Q: What is the target?

A: A DUF5615 domain-containing protein from the Bacteroidota/Chlorobiota group, possibly just one domain of it. The site spans helices, a strand and loops, mostly near the C-terminus. All structures and binding effects here are computed, not measured.

Q: Here is the target: MSTPIRYFTDEHVATAIAKGLRKRGIDVLTVSEADLLGTDDEDLLEFVREEERVIETQDRDFLQLADQVANHPGLVYAPQERSIGEMVRMLDLLFQVGDMEEMKGRVEYI

And the starting minibinder: DLEFDFSGLTKEELKEFLEKNEDKFYEYFEKIEKKTKNLIETLLELEDLFSERPELVEVFLLSYKKYKKKKREQ

Co-folded model of the target and the binder:
Amino acid sequence: MSTPIRYFTDEHVATAIAKGLRKRGIDVLTVSEADLLGTDDEDLLEFVREEERVIETQDRDFLQLADQVANHPGLVYAPQERSIGEMVRMLDLLFQVGDMEEMKGRVEYI
Amino acid sequence: DLEFDFSGLTKEELKEFLEKNEDKFYEYFEKIEKKTKNLIETLLELEDLFSERPELVEVFLLSYKKYKKKKREQ
Repeated sequence: MSTPIRYFTDEHVATAIAKGLRKRGIDVLTVSEADLLGTDDEDLLEFVREEERVIETQDRDFLQLADQVANHPGLVYAPQERSIGEMVRMLDLLFQVGDMEEMKGRVEYI
Repeated sequence: DLEFDFSGLTKEELKEFLEKNEDKFYEYFEKIEKKTKNLIETLLELEDLFSERPELVEVFLLSYKKYKKKKREQ
């Protein structure tokens, strides 16, 4: 039995991405919706670990923090140049094929 | 490289073809995985094969998901 990927997006990821993913039936939580705006990255990481959500981020600082933590729930880093459409497409592809168990401790670059 | 023309196939015809040729497609999936660095790159390569027929992508990716599940269980 596999657990579908669920996403968490930080404040740097456009809300249109979360909306696009939800239109495709994907469970996404934004930092604003979690009432965690202004929370430092270490506490955000602890939150997503407990929630079992893959982190979608465009922030290299978050990427560097994840590299130091062995048990993060999975992270997808996207450079700022990625369009909203490209990000939704690629995160949907990952959702269709992957699962939370596969993503544990994994960093994917898009 | 996969030398098959998917033009003209319906979703159901593709599904049947994938099932009947499972060994060939599993070999193809292994080849793609060896030349890519991560899962998302593999998925982009697989999607690109159907760039002219995006409605078929879902069926193809379900075949890949099945391949990955079998590989993980072994």

How do I tell their residues apart?

A: Residues numbered above 74 are the target's; the rest are the binder's unless stated. Each mutant is made from, and compared with, the best design so far: the incumbent.

Q: Take N38H, L61Y and K68Y. N38 touches target E108, L61 and K68 lie against V97, and K68 pairs with E102. Is this a predicted downgrade?

A: Yes, a large one, with no reliable binding mode. Tyrosines may crowd V97, and K68Y removes a charge, but no edit can be singled out.

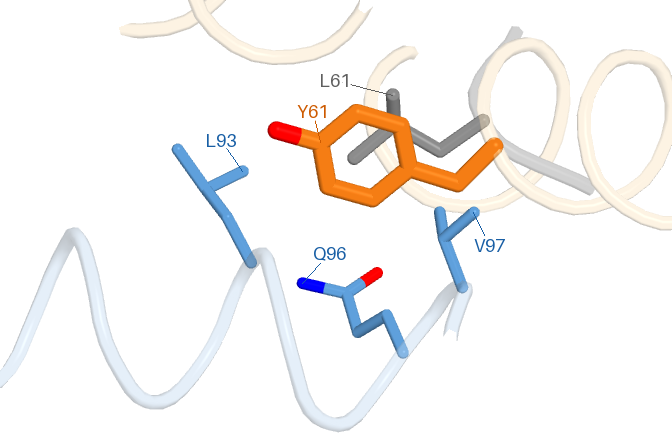
L61Y on the earlier pose near target L93, Q96 and V97, with the old side chain gray, the new orange and target residues blue. Only one of the repeated predictions is pictured each time, with dashes for its possible hydrogen bonds; the text goes by what most predictions agree on, which may be fewer bonds.

Q: E47 forms a salt bridge with R89 and touches L93; K65 touches V97 and hydrogen-bonds to the Q96 backbone. Do E47G and K65I improve the modelled fit?

A: No, predicted binding worsens sharply, and the placement is uncertain. Neither new side chain can make those polar links, and glycine may loosen helix 2.

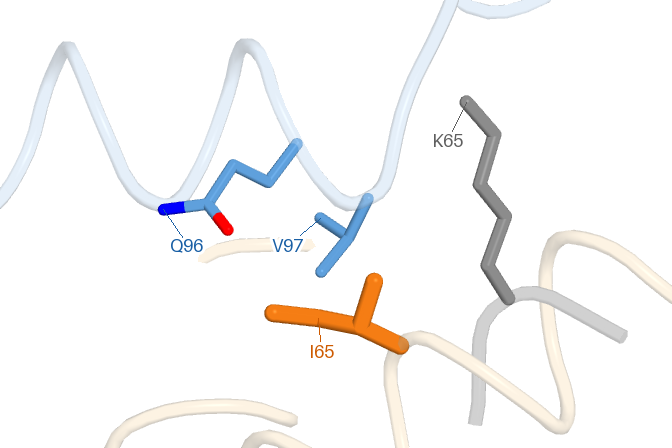
K65I beside target Q96 and V97.

Q: L44 rests on M90, and L61 on V97. Is the mutant with L44N and L61Y predicted to bind more strongly?

A: No, far more weakly, with no dependable pose. Polar asparagine and bulky tyrosine may each disturb nonpolar packing.

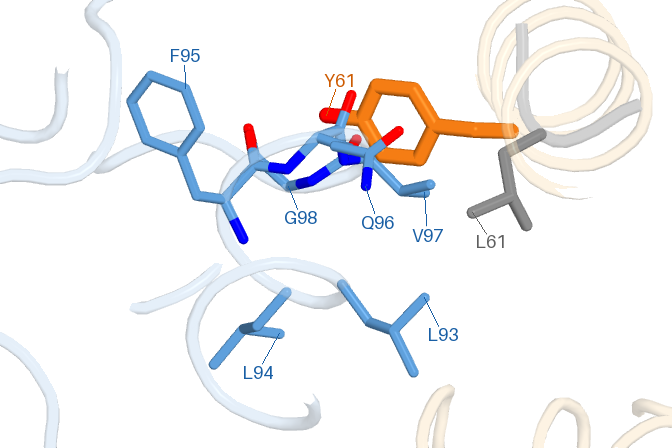
L61Y on the earlier pose, near target L93 through G98.

Q: Suppose I say L44E and K65R impair recognition, given that L44 meets M90 and K65 meets Q96 and V97. True?

A: True, severely so in the prediction, which leaves the binder's position unresolved. Arginine keeps the charge, so an acid beside greasy M90 is the likelier, though unproven, culprit.

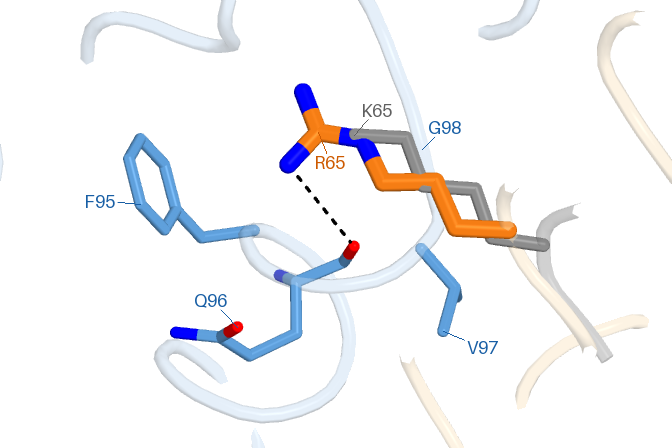
K65R near target F95 through G98.

Q: L43 nestles against L93, L94 and V97, while E58 grazes Q96. What happens to binding with L43D and E58L?

A: It is predicted to plunge, and no convincing complex forms. Burying aspartate among nonpolar side chains is probably costly.

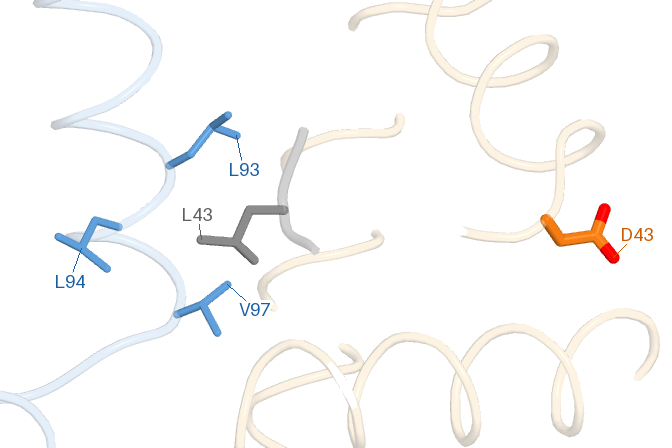
L43D on the earlier pose, facing target L93, L94 and V97.

Q: Consider I40V, L43M and E47W. I40 touches M90, L94 and I110, and its backbone bonds to E108. L43 covers L93, L94 and V97, and E47 pairs with R89. A downgrade?

A: Yes, a steep predicted one, without a trustworthy pose. Reshaped packing or the forfeited salt bridge could explain it.

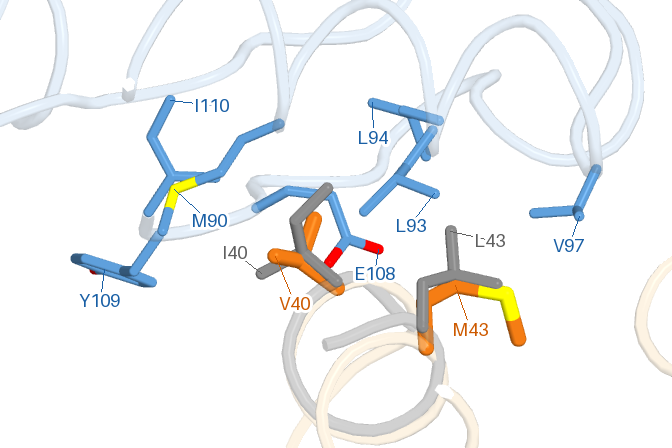
I40V and L43M near target M90, L93, L94, V97 and I110.

Q: Do I40M and L43V, at those same nonpolar contacts, improve complementarity?

A: Yes, predicted binding improves, and this becomes the incumbent. M40 keeps M90, I110 and the E108 bond, trading L94 for L93. V43 keeps L93 and V97, and K68 gains a hydrogen bond to the V97 backbone. Flexible methionine and a smaller neighbor may share the space better.

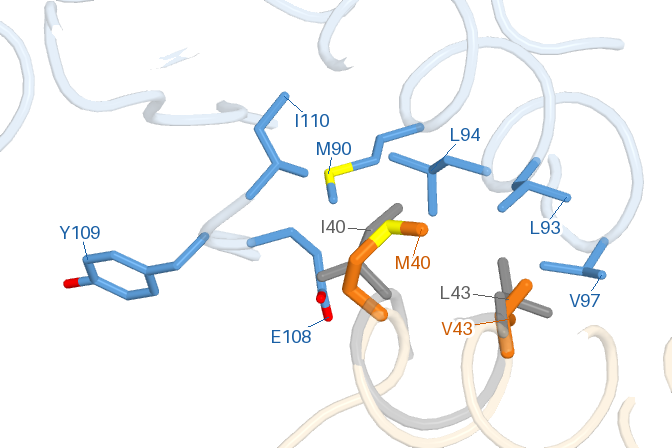
I40M and L43V near target M90, L93, L94, V97 and I110.

Q: M40 now sits among M90, L93 and I110, and R72 pairs with D99. Should M40E with R72Y bind more strongly?

A: No, it appears far weaker, with no credible pose predicted. An acid probably suits that oily patch poorly, and tyrosine cannot replace the salt bridge.

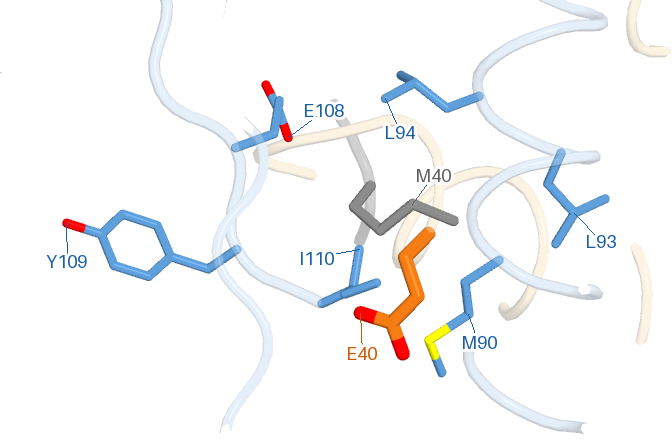
M40E on the earlier pose, near target M90, L93 and I110.

Q: E47 pairs with R89, while K69 has no lasting target contact. E47F with K69G would impair recognition: true?

A: True, heavily, by prediction; the docking is uncertain. Every replacement of E47 so far has fared badly, suggesting its charge matters, though each had accompanying edits.

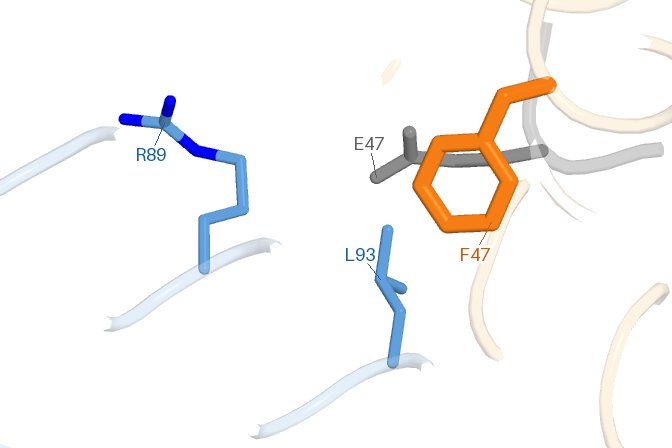
E47F beside target R89 and L93.

Q: L39 leans on L94 and V97, and K65 on V97. What happens with L39F and K65P?

A: Predicted binding drops steeply, with no settled arrangement. Proline probably disrupts helix 3, and phenylalanine may be too large.

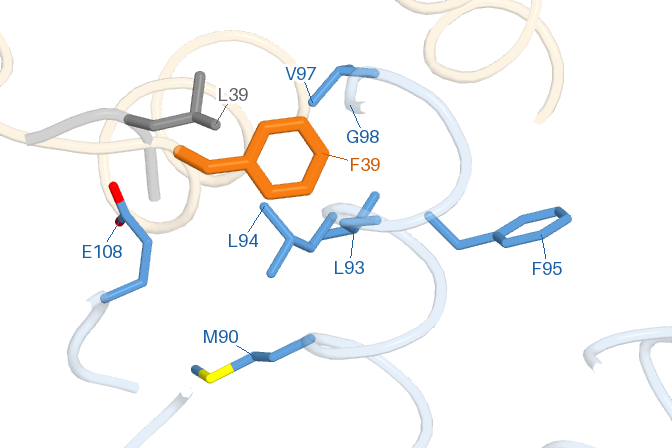
L39F on the earlier pose, near target L94, V97 and E108.

Q: Take M40F, K68F and R72A. M40 touches M90, L93 and I110; K68 binds E102 and the V97 backbone; R72 binds D99. Is that a downgrade?

A: Yes, in the prediction. The binder shifts: F40 keeps M90 and I110 but swaps L93 for R82 and E86, and L39 and V43 leave V97. F68 and A72 hold nothing steadily. The ring's bulk or the lost salt bridges may drive the slide.

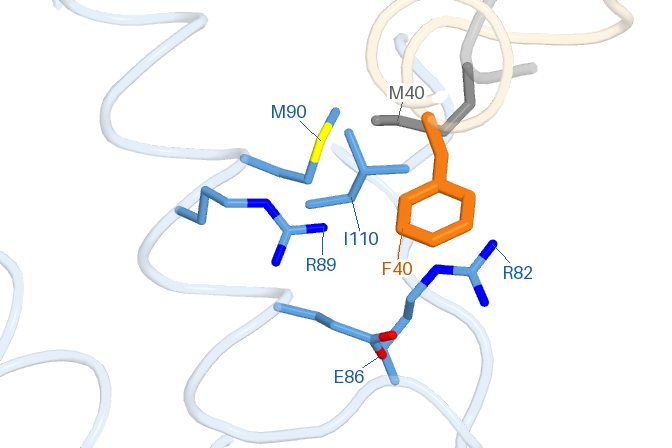
M40F, with the old binder laid onto the new pose, near target R82, E86, M90 and I110.

Q: V43 touches L93 and V97, L44 skims R89, M90 and L93, and L61 meets Q96 and V97. Do V43L, L44N and L61Y improve the fit?

A: No, predicted binding is much worse, with no reliable placement. L61Y again accompanies a lost pose, hinting at crowding, but never appears alone.

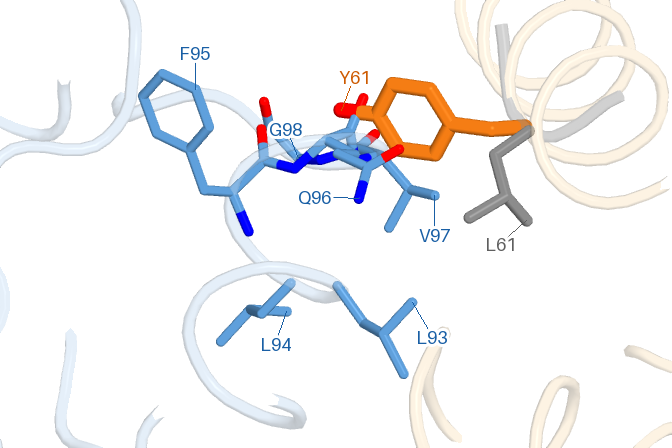
L61Y on the earlier pose, near target L93 through G98.

Q: M40 and V43 cover M90, L93, V97 and I110, and Y64 lies against V97. Is the mutant with M40I, V43L and Y64L predicted to bind more strongly?

A: No, far more weakly, and its pose is doubtful. This is simply the starting design plus Y64L. Since the start has a defined pose, tyrosine seems important, perhaps as a broad cover for V97.

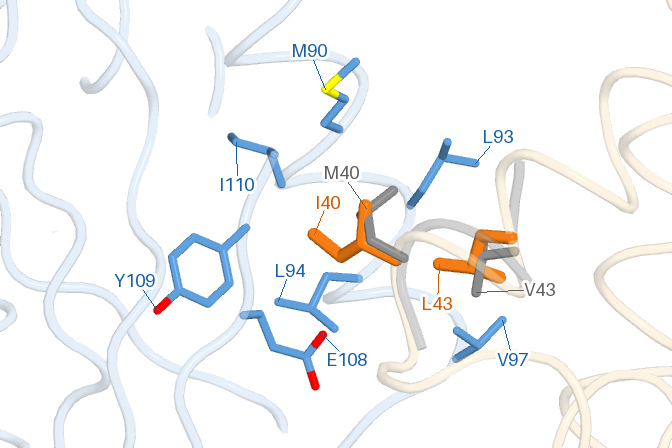
M40I and V43L near target M90, L93, V97 and I110.

Q: L39 touches L94 and V97, and E58 brushes Q96. Would L39K with E58N impair recognition?

A: Yes, it is predicted to. K39 pairs with E102 and touches E108, but leaves its nonpolar partners and nears positive R106. M40 loses its backbone bond, while N58 still brushes Q96. The new salt bridge apparently cannot repay those losses.

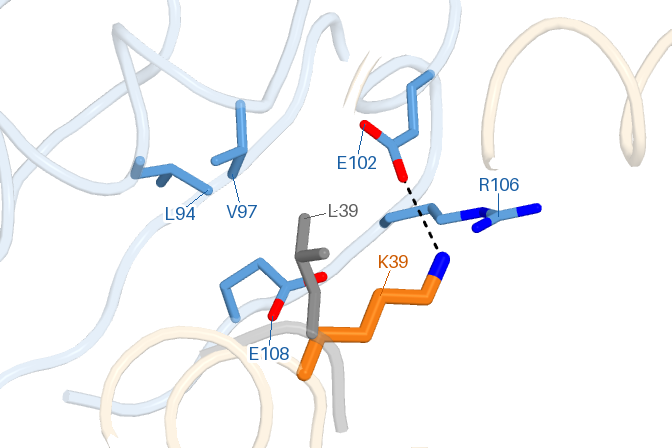
L39K near target L94, V97, E102, R106 and E108.

Q: N38 grazes E108, K68 binds E102 and the V97 backbone, and K69 has no steady partner. What happens with N38G, K68E and K69S?

A: Predicted binding goes down. E68 pairs with R106 but approaches negative E108; G38 and S69 make only glancing contacts. The binder shifts, and M40 loses L93 and its backbone bond. The charge reversal may pull it out of register.

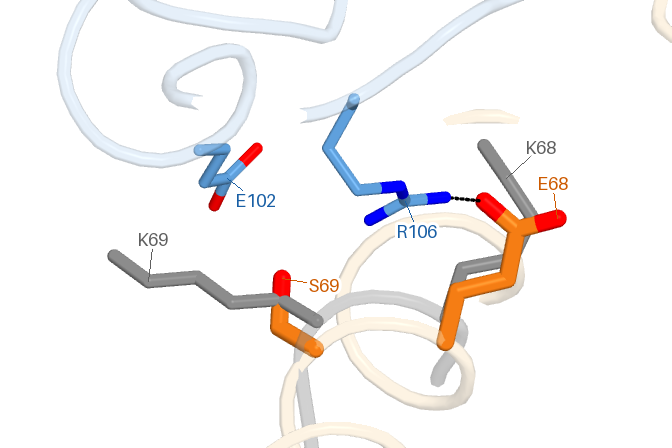
K68E and K69S, with the old binder laid onto the new pose, near target E102 and R106.

Q: Consider N38T, V57L and K68R. N38 and K68 sit as before, and V57 has no steady target contact. A downgrade?

A: No, a predicted upgrade, and the new incumbent. R68 loses the V97 bond and nears R106, but keeps the E102 salt bridge and also lies against that residue. T38 grazes E108 and L57 brushes L93. Arginine's broader contact may help, though credit cannot be divided.

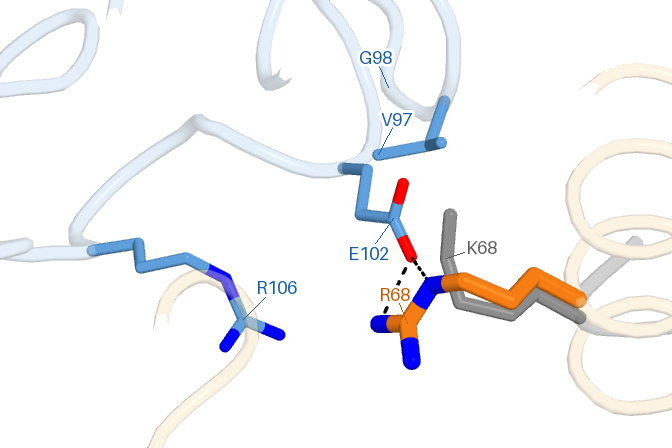
K68R near target V97, G98, E102 and R106.

Q: M40 still touches M90, L93 and I110, and V43 touches L93 and V97. Do M40I and V43L improve complementarity here?

A: No, modelled binding worsens. L43 keeps its partners, but I40 loses L93 and the E108 bond, and L39 loses L94, V97 and its own E108 bond. The original pair seems to seat helix 2 less well.

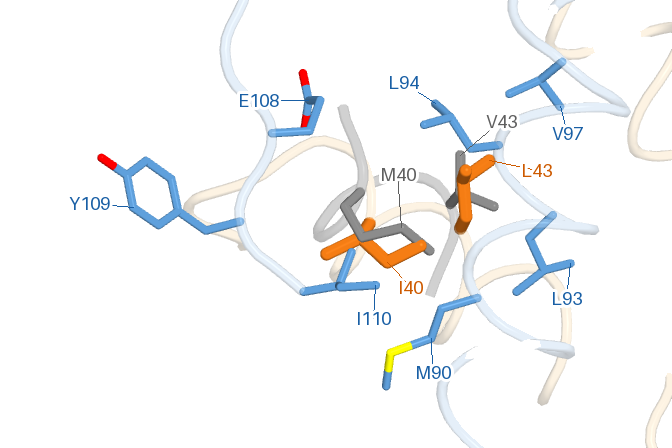
M40I and V43L near target M90, L93, L94, V97 and E108.

Q: L14, in helix 1, has no steady target contact; V43 meets L93 and V97. Is the mutant with L14F and V43I predicted to bind more strongly?

A: Yes, and it becomes the incumbent. I43 adds L94, while L39 trades V97 for E102. Isoleucine may fill the space more fully while keeping valine's branched shape. F14 stays off the target, so contacts cannot explain any part it plays.

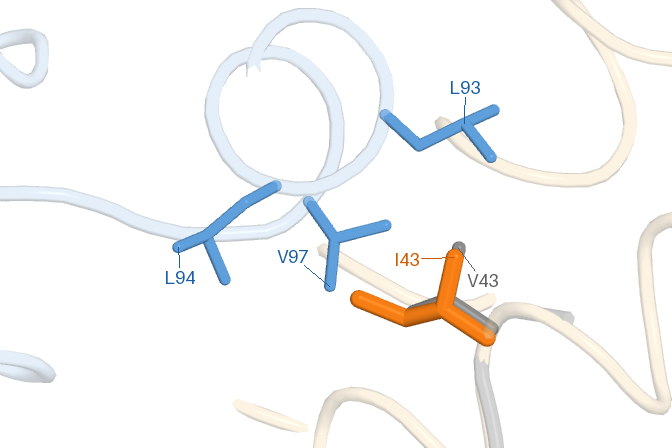
V43I against target L93, L94 and V97.

Q: L44 skims R89 and L93, L57 brushes L93, and R72 pairs with D99 and E102. L44N, L57D and R72N would impair recognition: true?

A: True, greatly, in the prediction. N72 loses the salt bridges and only grazes E102, D57 leaves the target, N44 brushes M90, and M40 loses L93. The missing charge probably hurts, and replacing leucines with polar residues may also destabilize the binder.

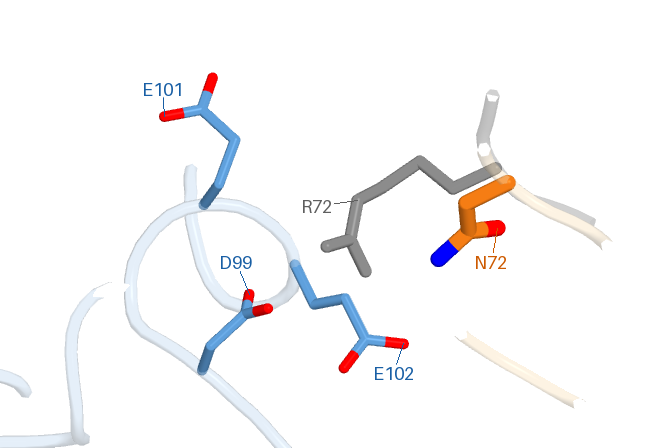
R72N near target D99, E101 and E102.

Q: Which design is best overall?

A: The one carrying L14F, N38T, I40M, L43I, V57L and K68R. It is predicted to bind far better than the start, with a confidently modelled interface.

Its sequence: DLEFDFSGLTKEEFKEFLEKNEDKFYEYFEKIEKKTKTLMETILELEDLFSERPELLEVFLLSYKKYRKKKREQ

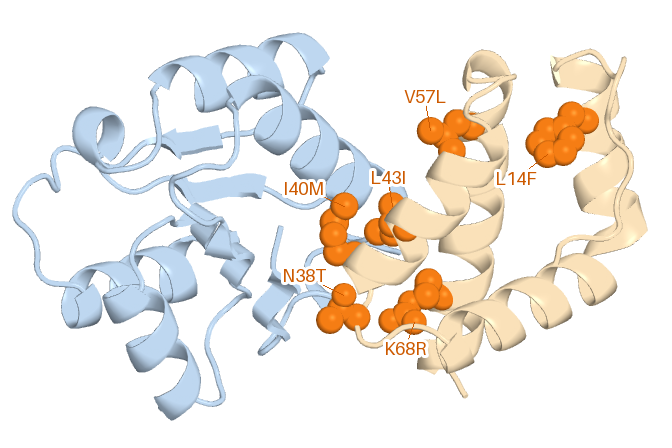
The final complex, with the target pale blue, the binder pale orange and changed side chains as orange spheres.

Q: What does this target want from a binder?

A: The predictions favor nonpolar side chains of moderate size over target M90, L93, L94, V97 and I110. Binder L39, M40 and I43 provide them, with the backbones of L39 and M40 bonding to E108. From helix 3, L61, Y64 and K65 enclose V97.

Around that patch, they favor complementary charges: binder E47 opposite target R89, and R68 and R72 opposite E102, with R72 also reaching D99. Binder K65 hydrogen-bonds to the target's G98 backbone, and K69 to target S2.

They disfavor charges at binder positions 39, 40 and 43, polar residues at 44, aromatic rings at 39, 40 and 61, leucine at 64, proline in helix 3, and removing the edge salt bridges. Most of these lessons come from combined edits, so the overall pattern is firmer than any single substitution.